# Mutating a minibinder against a RimI-like acetylase

The binder covers a mostly helical surface of the ribosomal protein S18 acetylase RimI-like enzyme from Sphingobacterium. Nonpolar side chains and exposed glycines lie in the middle of this surface, with acidic residues on the neighboring strands, loops and a short helix.

Target sequence: MKKIVTVNKENAGLVYGLFNLYRVFYGKEPDLALARKYIDERVRQADSIIFVALEDGVPIGFTQLYPSFSSARLVKNWIINDLYVLEDSRSQGVGTLLLERAFHEAAKRGATAVLISTQQTNRTARRLYQYLGFREKEQASEFVDYWLELDTDGRRDG

Starting binder, 65 residues: MSPELKKLLEGLNSPLSPREQFRKFLRDGAKVLNQAPATEEFFKEYAEIFKKAKKKYKEDLKARQ

Structure prediction before any mutation:
Amino acid sequence: MKKIVTVNKENAGLVYGLFNLYRVFYGKEPDLALARKYIDERVRQADSIIFVALEDGVPIGFTQLYPSFSSARLVKNWIINDLYVLEDSRSQGVGTLLLERAFHEAAKRGATAVLISTQQTNRTARRLYQYLGFREKEQASEFVDYWLELDTDGRRDG
Amino acid sequence: MSPELKKLLEGLNSPLSPREQFRKFLRDGAKVLNQAPATEEFFKEYAEIFKKAKKKYKEDLKARQ
Repeated sequence: MKKIVTVNKENAGLVYGLFNLYRVFYGKEPDLALARKYIDERVRQADSIIFVALEDGVPIGFTQLYPSFSSARLVKNWIINDLYVLEDSRSQGVGTLLLERAFHEAAKRGATAVLISTQQTNRTARRLYQYLGFREKEQASEFVDYWLELDTDGRRDG
Repeated sequence: MSPELKKLLEGLNSPLSPREQFRKFLRDGAKVLNQAPATEEFFKEYAEIFKKAKKKYKEDLKARQ
């Protein structure tokens, strides 16, 4: 039986391994200790929402939502920043269950939108998002994004 | 090594398939991490067992493709 649970301080152990695997999936070096510290800080600060999918008590997938504030719209929306399902559990609707839980939670918290990104080459994820009703953003933006690297003291990294 | 971590490690020698061993490890490991003190040494030992379980799982997955 599959079910979705919310991660908190008491059950964060459910997600450390999945988060570490997720980072490796995106080409990052595995570091379980650092993954734990990151997740524990998100839970302690309450600055993300994390759901884990369980199959017979086995953590098989997770999603993490970060806040996305809009001053113009006077609303707190949510970015679905992470979505990961174990390789041999894919194509069984787990991603959909996680996303639907995220939609319901975001709406319950007053959001009017959720945002998600994926690689252009990830056809499976893109088809899922289109099926669920996501629309691709228009590229005609009034804004240009800039980025500046910082060191640990907040100085510009040149 | 704590008795809980020893038990997790021994689970990797069970007659279960590498897939089933990894799934069981994820479930049992989560329970251990939820109840255990978060000392650096404990979590470092857990991470080494995780690496072993993951390696077996990935090798088995690759062999089936």

The binder meets the target through its second and third helices. Each candidate is made from the working design, the best so far, and compared with it. All structures and effects on binding are estimates from a structure prediction model, and none has been measured.

## F50N

Phe50, on the binder's third helix, rests against the target's Gly17, Leu21 and Leu32. The predicted effect of asparagine here is strongly negative, and the candidate has no reliable pose. Glycine leaves room for a ring to lie close to a helix, and a small polar amide probably cannot cover this nonpolar patch.

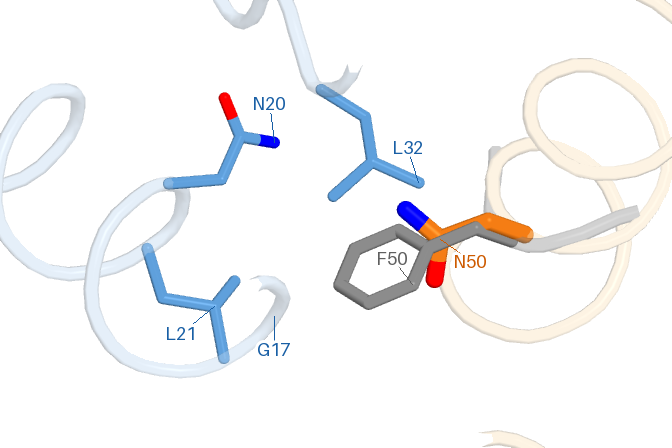
F50N near target Gly17, Leu21 and Leu32, with the old side chain gray, the new one orange and target residues blue. The close-ups each come from a single predicted structure, whose polar contacts are dashed; a bond that most other predictions lack is treated as absent in the text.

## R23Y

Arg23, on the second helix, forms a salt bridge with the target's Glu55, lies against Val58 and hydrogen-bonds to Ser89. With tyrosine, the candidate scores far below the working design. Its placement is uncertain, plausibly because a rigid, neutral ring cannot replace the charge pair.

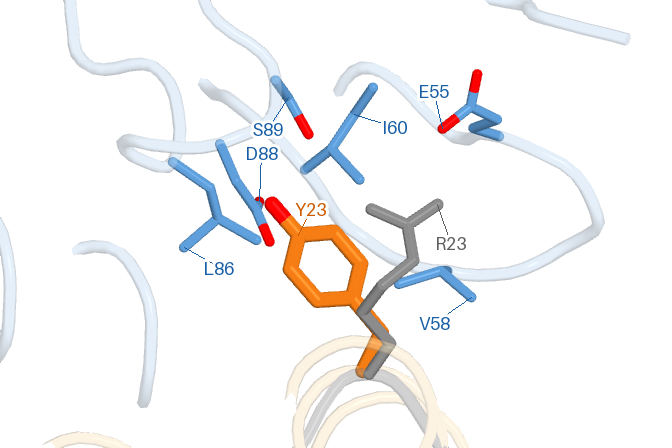
R23Y beside target Glu55, Val58 and Ser89.

## R19K

Arg19, also on the second helix, lies against the target's Asp88 and forms a salt bridge with it. Lysine improves predicted binding, and R19K enters the working design. Lys19 still touches Asp88, but the salt bridge now comes from the binder's Arg64. The slimmer lysine may give that arginine access to the carboxylate.

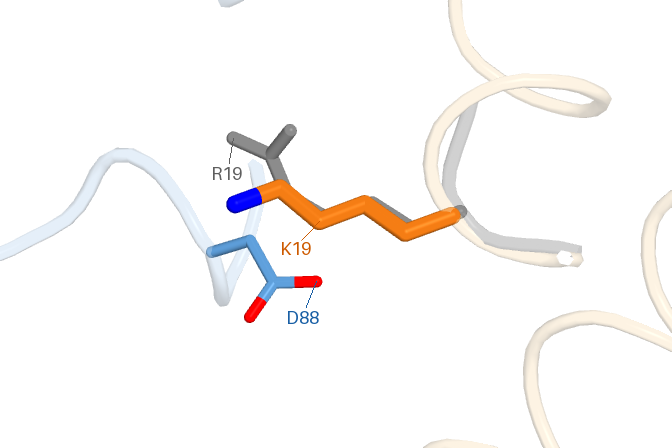
R19K beside target Asp88.

## F22Y

The binder's Phe22, on the second helix, contacts the target's Leu21. Tyrosine is predicted to destabilize the complex severely, leaving no dependable pose. It adds only a hydroxyl, which may lack either room or a hydrogen-bond partner in these nonpolar surroundings.

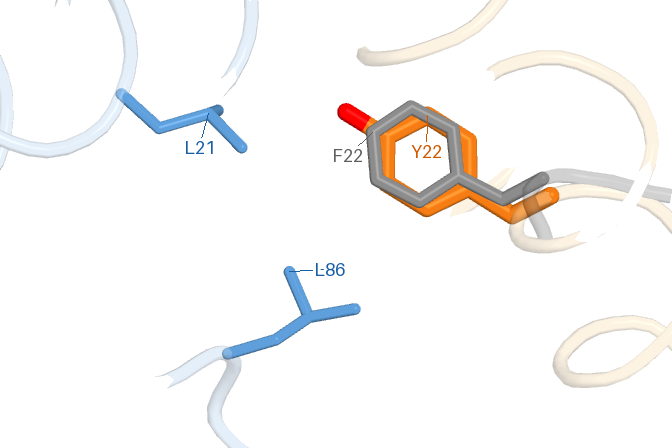
F22Y near target Leu21 and Leu86.

## F43K

Phe43, on the third helix, touches the target's Tyr16, Leu32, Ala33 and Arg36. Lysine is computed to be highly unfavorable, and the model cannot place the binder with confidence. The mutation probably forces a charge onto a largely nonpolar patch, close to the like charge of Arg36.

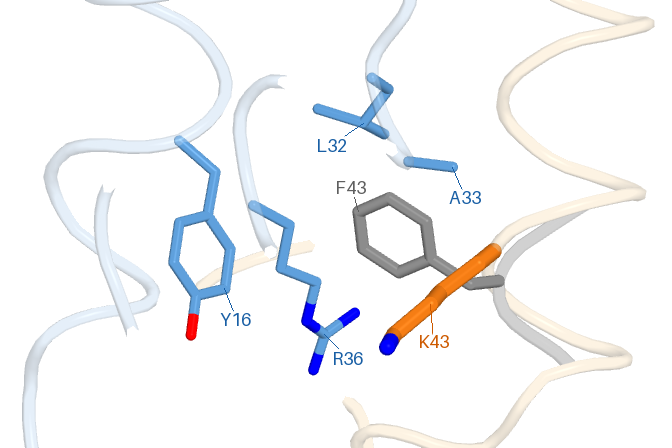
F43K among target Tyr16, Leu32, Ala33 and Arg36.

## Q65K

Gln65, the binder's last residue, has no consistent contact with the target. With lysine, predicted binding is essentially unchanged, so glutamine stays. Lys65 finds no lasting partner either, suggesting that a charge on this tail contributes little.

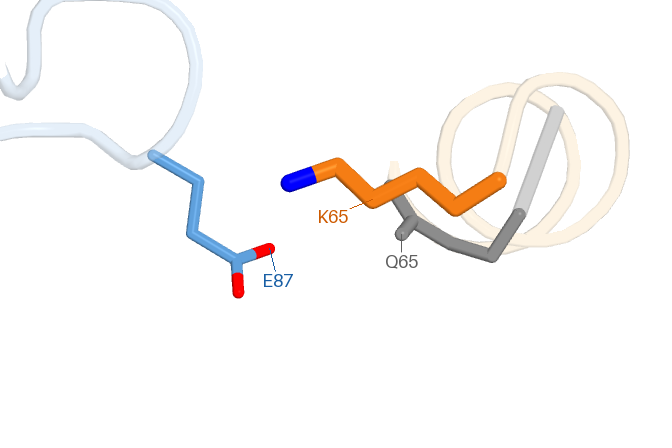
Q65K with target Glu87.

## R23Q

In the working design, the binder's Arg23 pairs with the target's Glu55 and leans on Val58. Glutamine sharply reduces predicted binding, and no trustworthy pose emerges. Although flexible and able to form hydrogen bonds, glutamine is shorter and neutral, which points to a need for charge or reach.

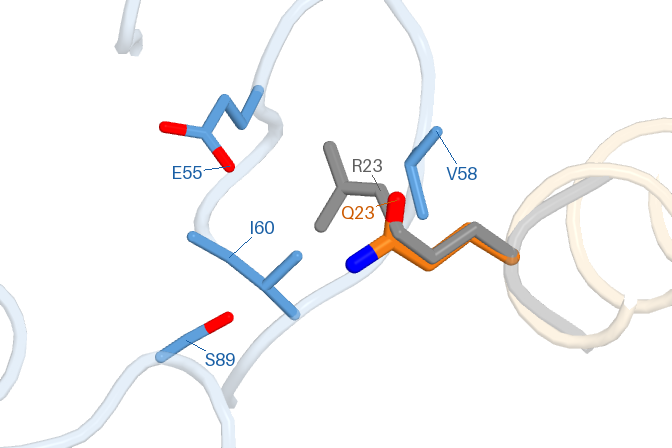
R23Q beside target Glu55 and Val58.

## L26Y

Leu26, in the middle of the second helix, sits against the target's Pro59. The tyrosine candidate scores far below the working design and lacks a well-defined pose. A long, rigid ring with a polar tip may simply not fit the space that leucine fills.

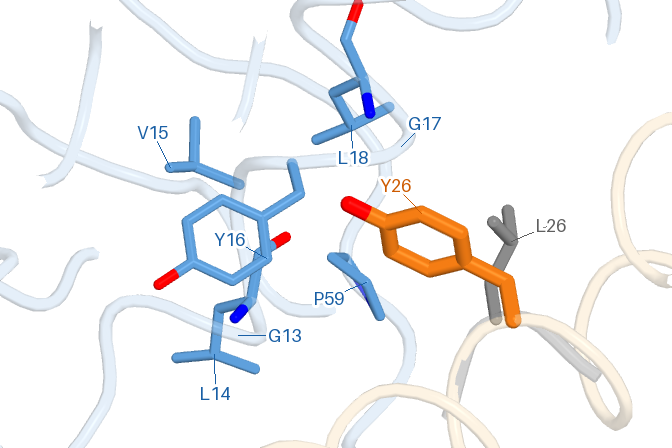
L26Y near target Leu14, Gly17 and Pro59.

## R23Y with Lys19 present

Tyrosine again replaces the arginine that contacts the target's Glu55 and Val58, this time in the binder carrying R19K. The predicted effect is strongly negative. The binder adopts a different pose, in which Tyr23 touches the target's Leu21 and hydrogen-bonds to Glu87. These contacts evidently do not make up for losing the original arrangement.

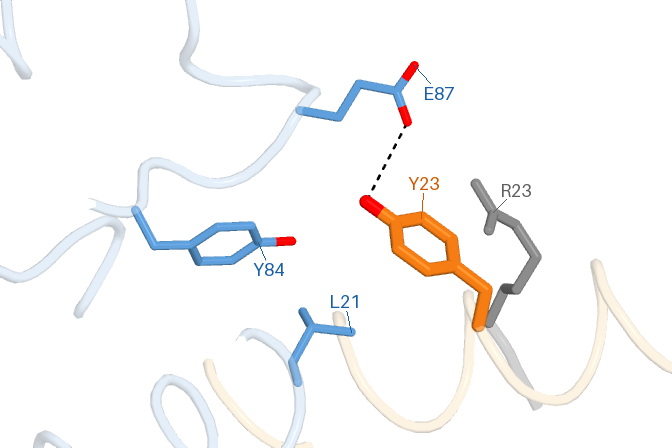
R23Y with target Leu21, Tyr84 and Glu87.

## F43M

Methionine now replaces the binder's Phe43, which contacts the target's Tyr16, Leu32, Ala33 and Arg36. The mutation is predicted to stabilize the complex and joins R19K in the working design.

Met43 gives up Tyr16 but keeps the other contacts. The target's Arg36 also gains backbone hydrogen bonds with the binder's Leu33 and Ala36, and a contact with its Ala38. Methionine is nonpolar like phenylalanine but narrower and more flexible, so it may let the binder's loop settle around that arginine.

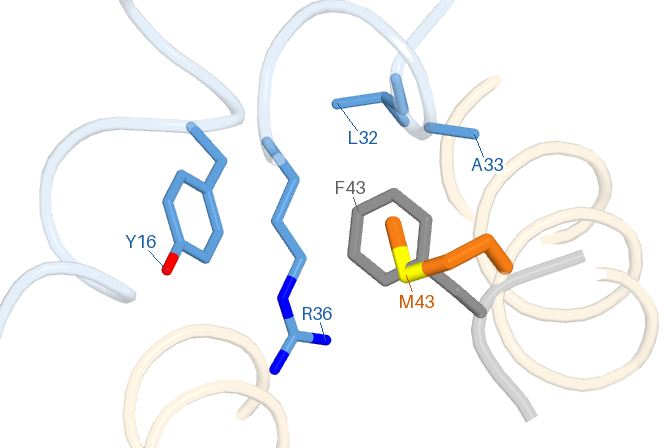
F43M among target Tyr16, Leu32, Ala33 and Arg36.

## F22L

Leucine takes the place of the binder's Phe22, the ring against the target's Leu21. Predicted binding is reduced. Leu22 makes no persistent contact, and the salt bridge from binder Lys58 to target Glu87 disappears. Binder Leu26, Ala30 and Phe50 newly touch target Gly17, Gly13 and Asn20, respectively, without offsetting the loss. Leucine is probably too short to reach Leu21.

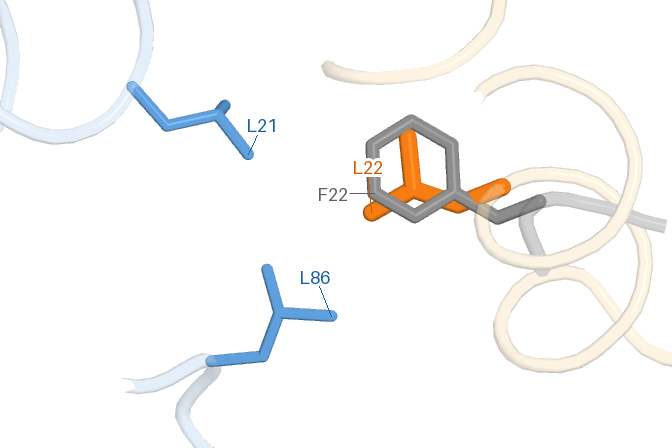
F22L near target Leu21 and Leu86.

## K58E

Lys58, late in the third helix, forms a salt bridge with the target's Glu87. Reversing its charge leaves predicted binding about the same, and the mutation is not kept. Glu58 makes no stable contact, while the binder's Ala30 picks up the target's Gly13. The lost bridge may be worth little because water competes for charges at the rim of an interface.

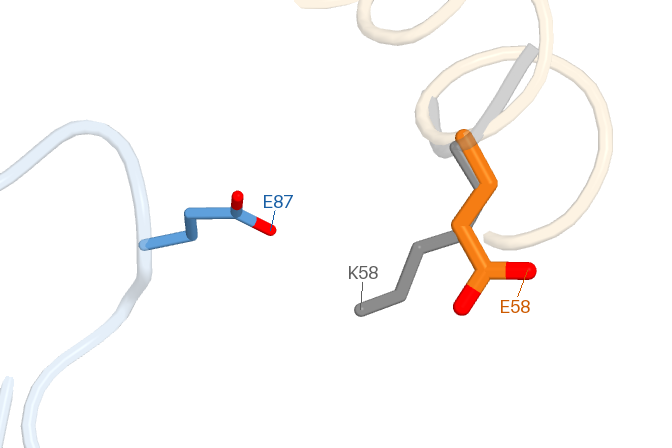
K58E beside target Glu87.

## R23K

Lysine replaces the binder's Arg23, partner of the target's Glu55 and Val58. The candidate scores level with the working design, which retains arginine. Lys23 preserves both interactions, and binder Ala30 gains a contact with target Gly13. Set beside tyrosine and glutamine, this suggests that the position needs a positive charge on a long chain.

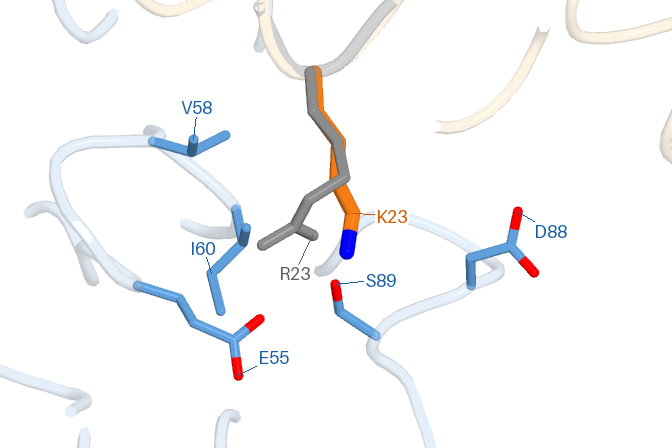
R23K beside target Glu55 and Val58.

## R27K

Arg27, on the second helix, lies across the target's Gly57 and Val58. The predicted effect of lysine is neutral, so arginine remains. Lys27 keeps those contacts and adds a hydrogen bond to the backbone of the target's Asp56, perhaps too exposed to matter much.

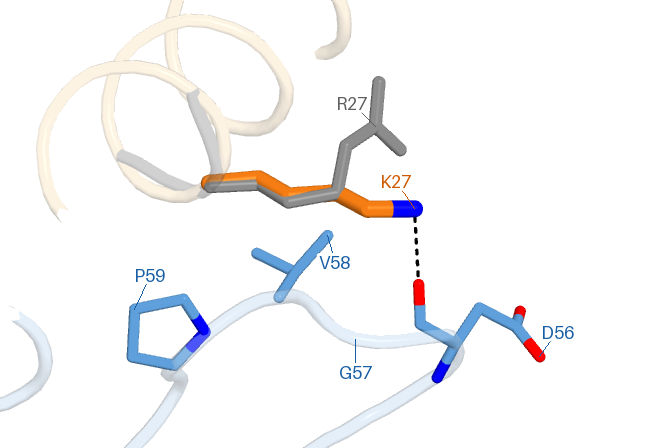
R27K near target Asp56, Gly57 and Val58.

## K54L

Lys54, on the third helix, touches the target's Leu21. Leucine makes no appreciable difference to predicted binding and is not adopted. Leu54 holds the same contact, although binder Lys58 loses its bridge to target Glu87. The hydrocarbon part of lysine probably already supplies the packing needed here.

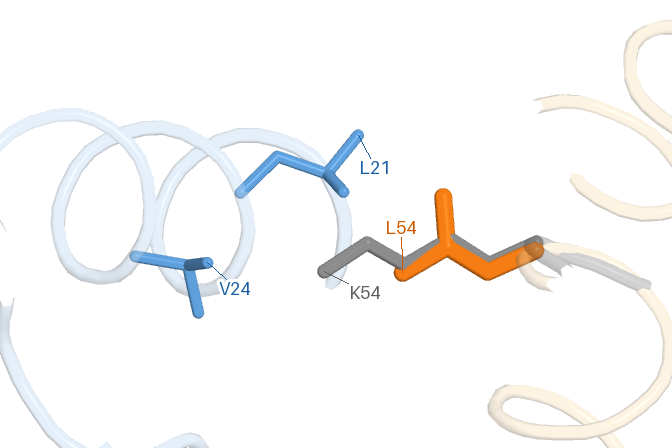
K54L near target Leu21 and Val24.

## F22Y with Met43 present

Tyrosine again replaces Phe22 next to the target's Leu21, now in the binder carrying both R19K and F43M. It is computed to be very unfavorable, with no convincing pose. The same result in both backgrounds suggests a local problem with the hydroxyl.

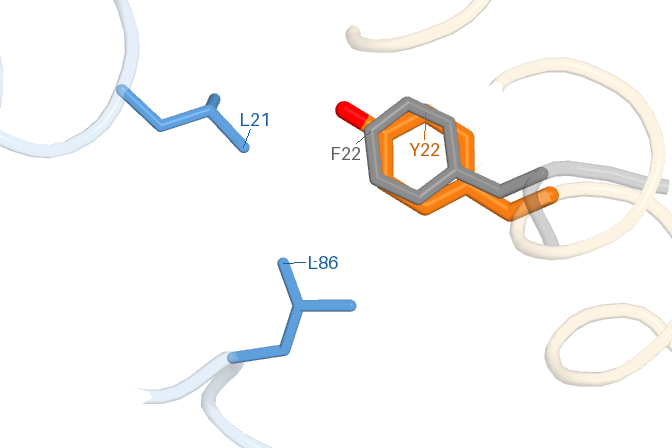
F22Y near target Leu21 and Leu86.

## K58R

Arginine replaces the binder's Lys58, which pairs with the target's Glu87. Predicted binding is effectively unchanged, and lysine stays. Arg58 forms the same salt bridge, and its similar showing to both lysine and glutamate suggests that little depends on this pair.

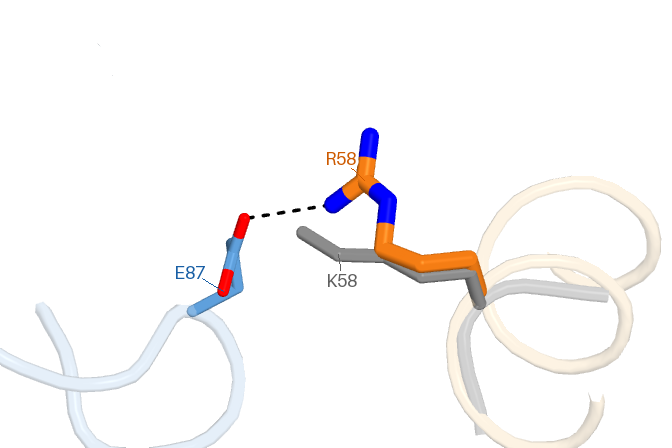
K58R beside target Glu87.

## The final design

The best design carries R19K and F43M. It scores far above the starting binder, and its interface is predicted with confidence.

Final sequence: MSPELKKLLEGLNSPLSPKEQFRKFLRDGAKVLNQAPATEEFMKEYAEIFKKAKKKYKEDLKARQ

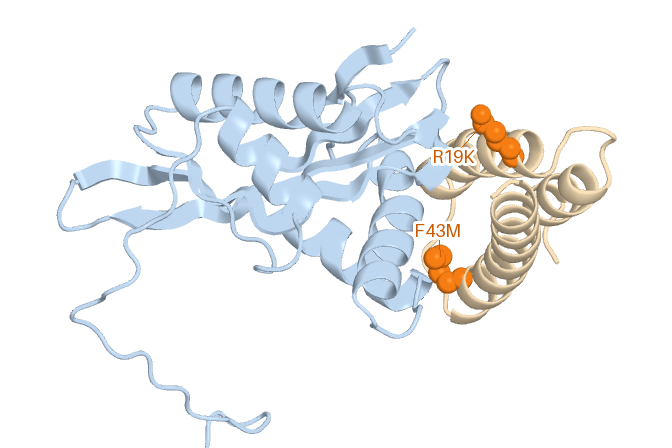
The final complex, with the target pale blue, the binder pale orange and the side chains of R19K and F43M as orange spheres.

## What this target wants from a binder

The predictions favor a closely fitted nonpolar center: Phe50 over the target's Gly17, Leu21 and Leu32, Phe22 against Leu21, and Leu26 against Pro59. At binder position 43, flexible methionine is preferred to phenylalanine beside the target's Arg36.

Among the charged positions, 23 matters most in the model, with arginine or lysine reaching the target's Glu55. Lysine is favored over arginine at 19, near the target's Asp88. Binder positions 27, 54, 58 and 65 tolerate the mutations tried without predicted gain. Other contacts, including binder Asn34 with the target's Ala12 and Gly13 backbone and binder Tyr57 with Asp88, are present in the final model but remain untested.

The predictions argue against a small polar residue at 50, a positive charge at 43, a neutral residue at 23, tyrosine at 22 or 26, and shortening Phe22 to leucine.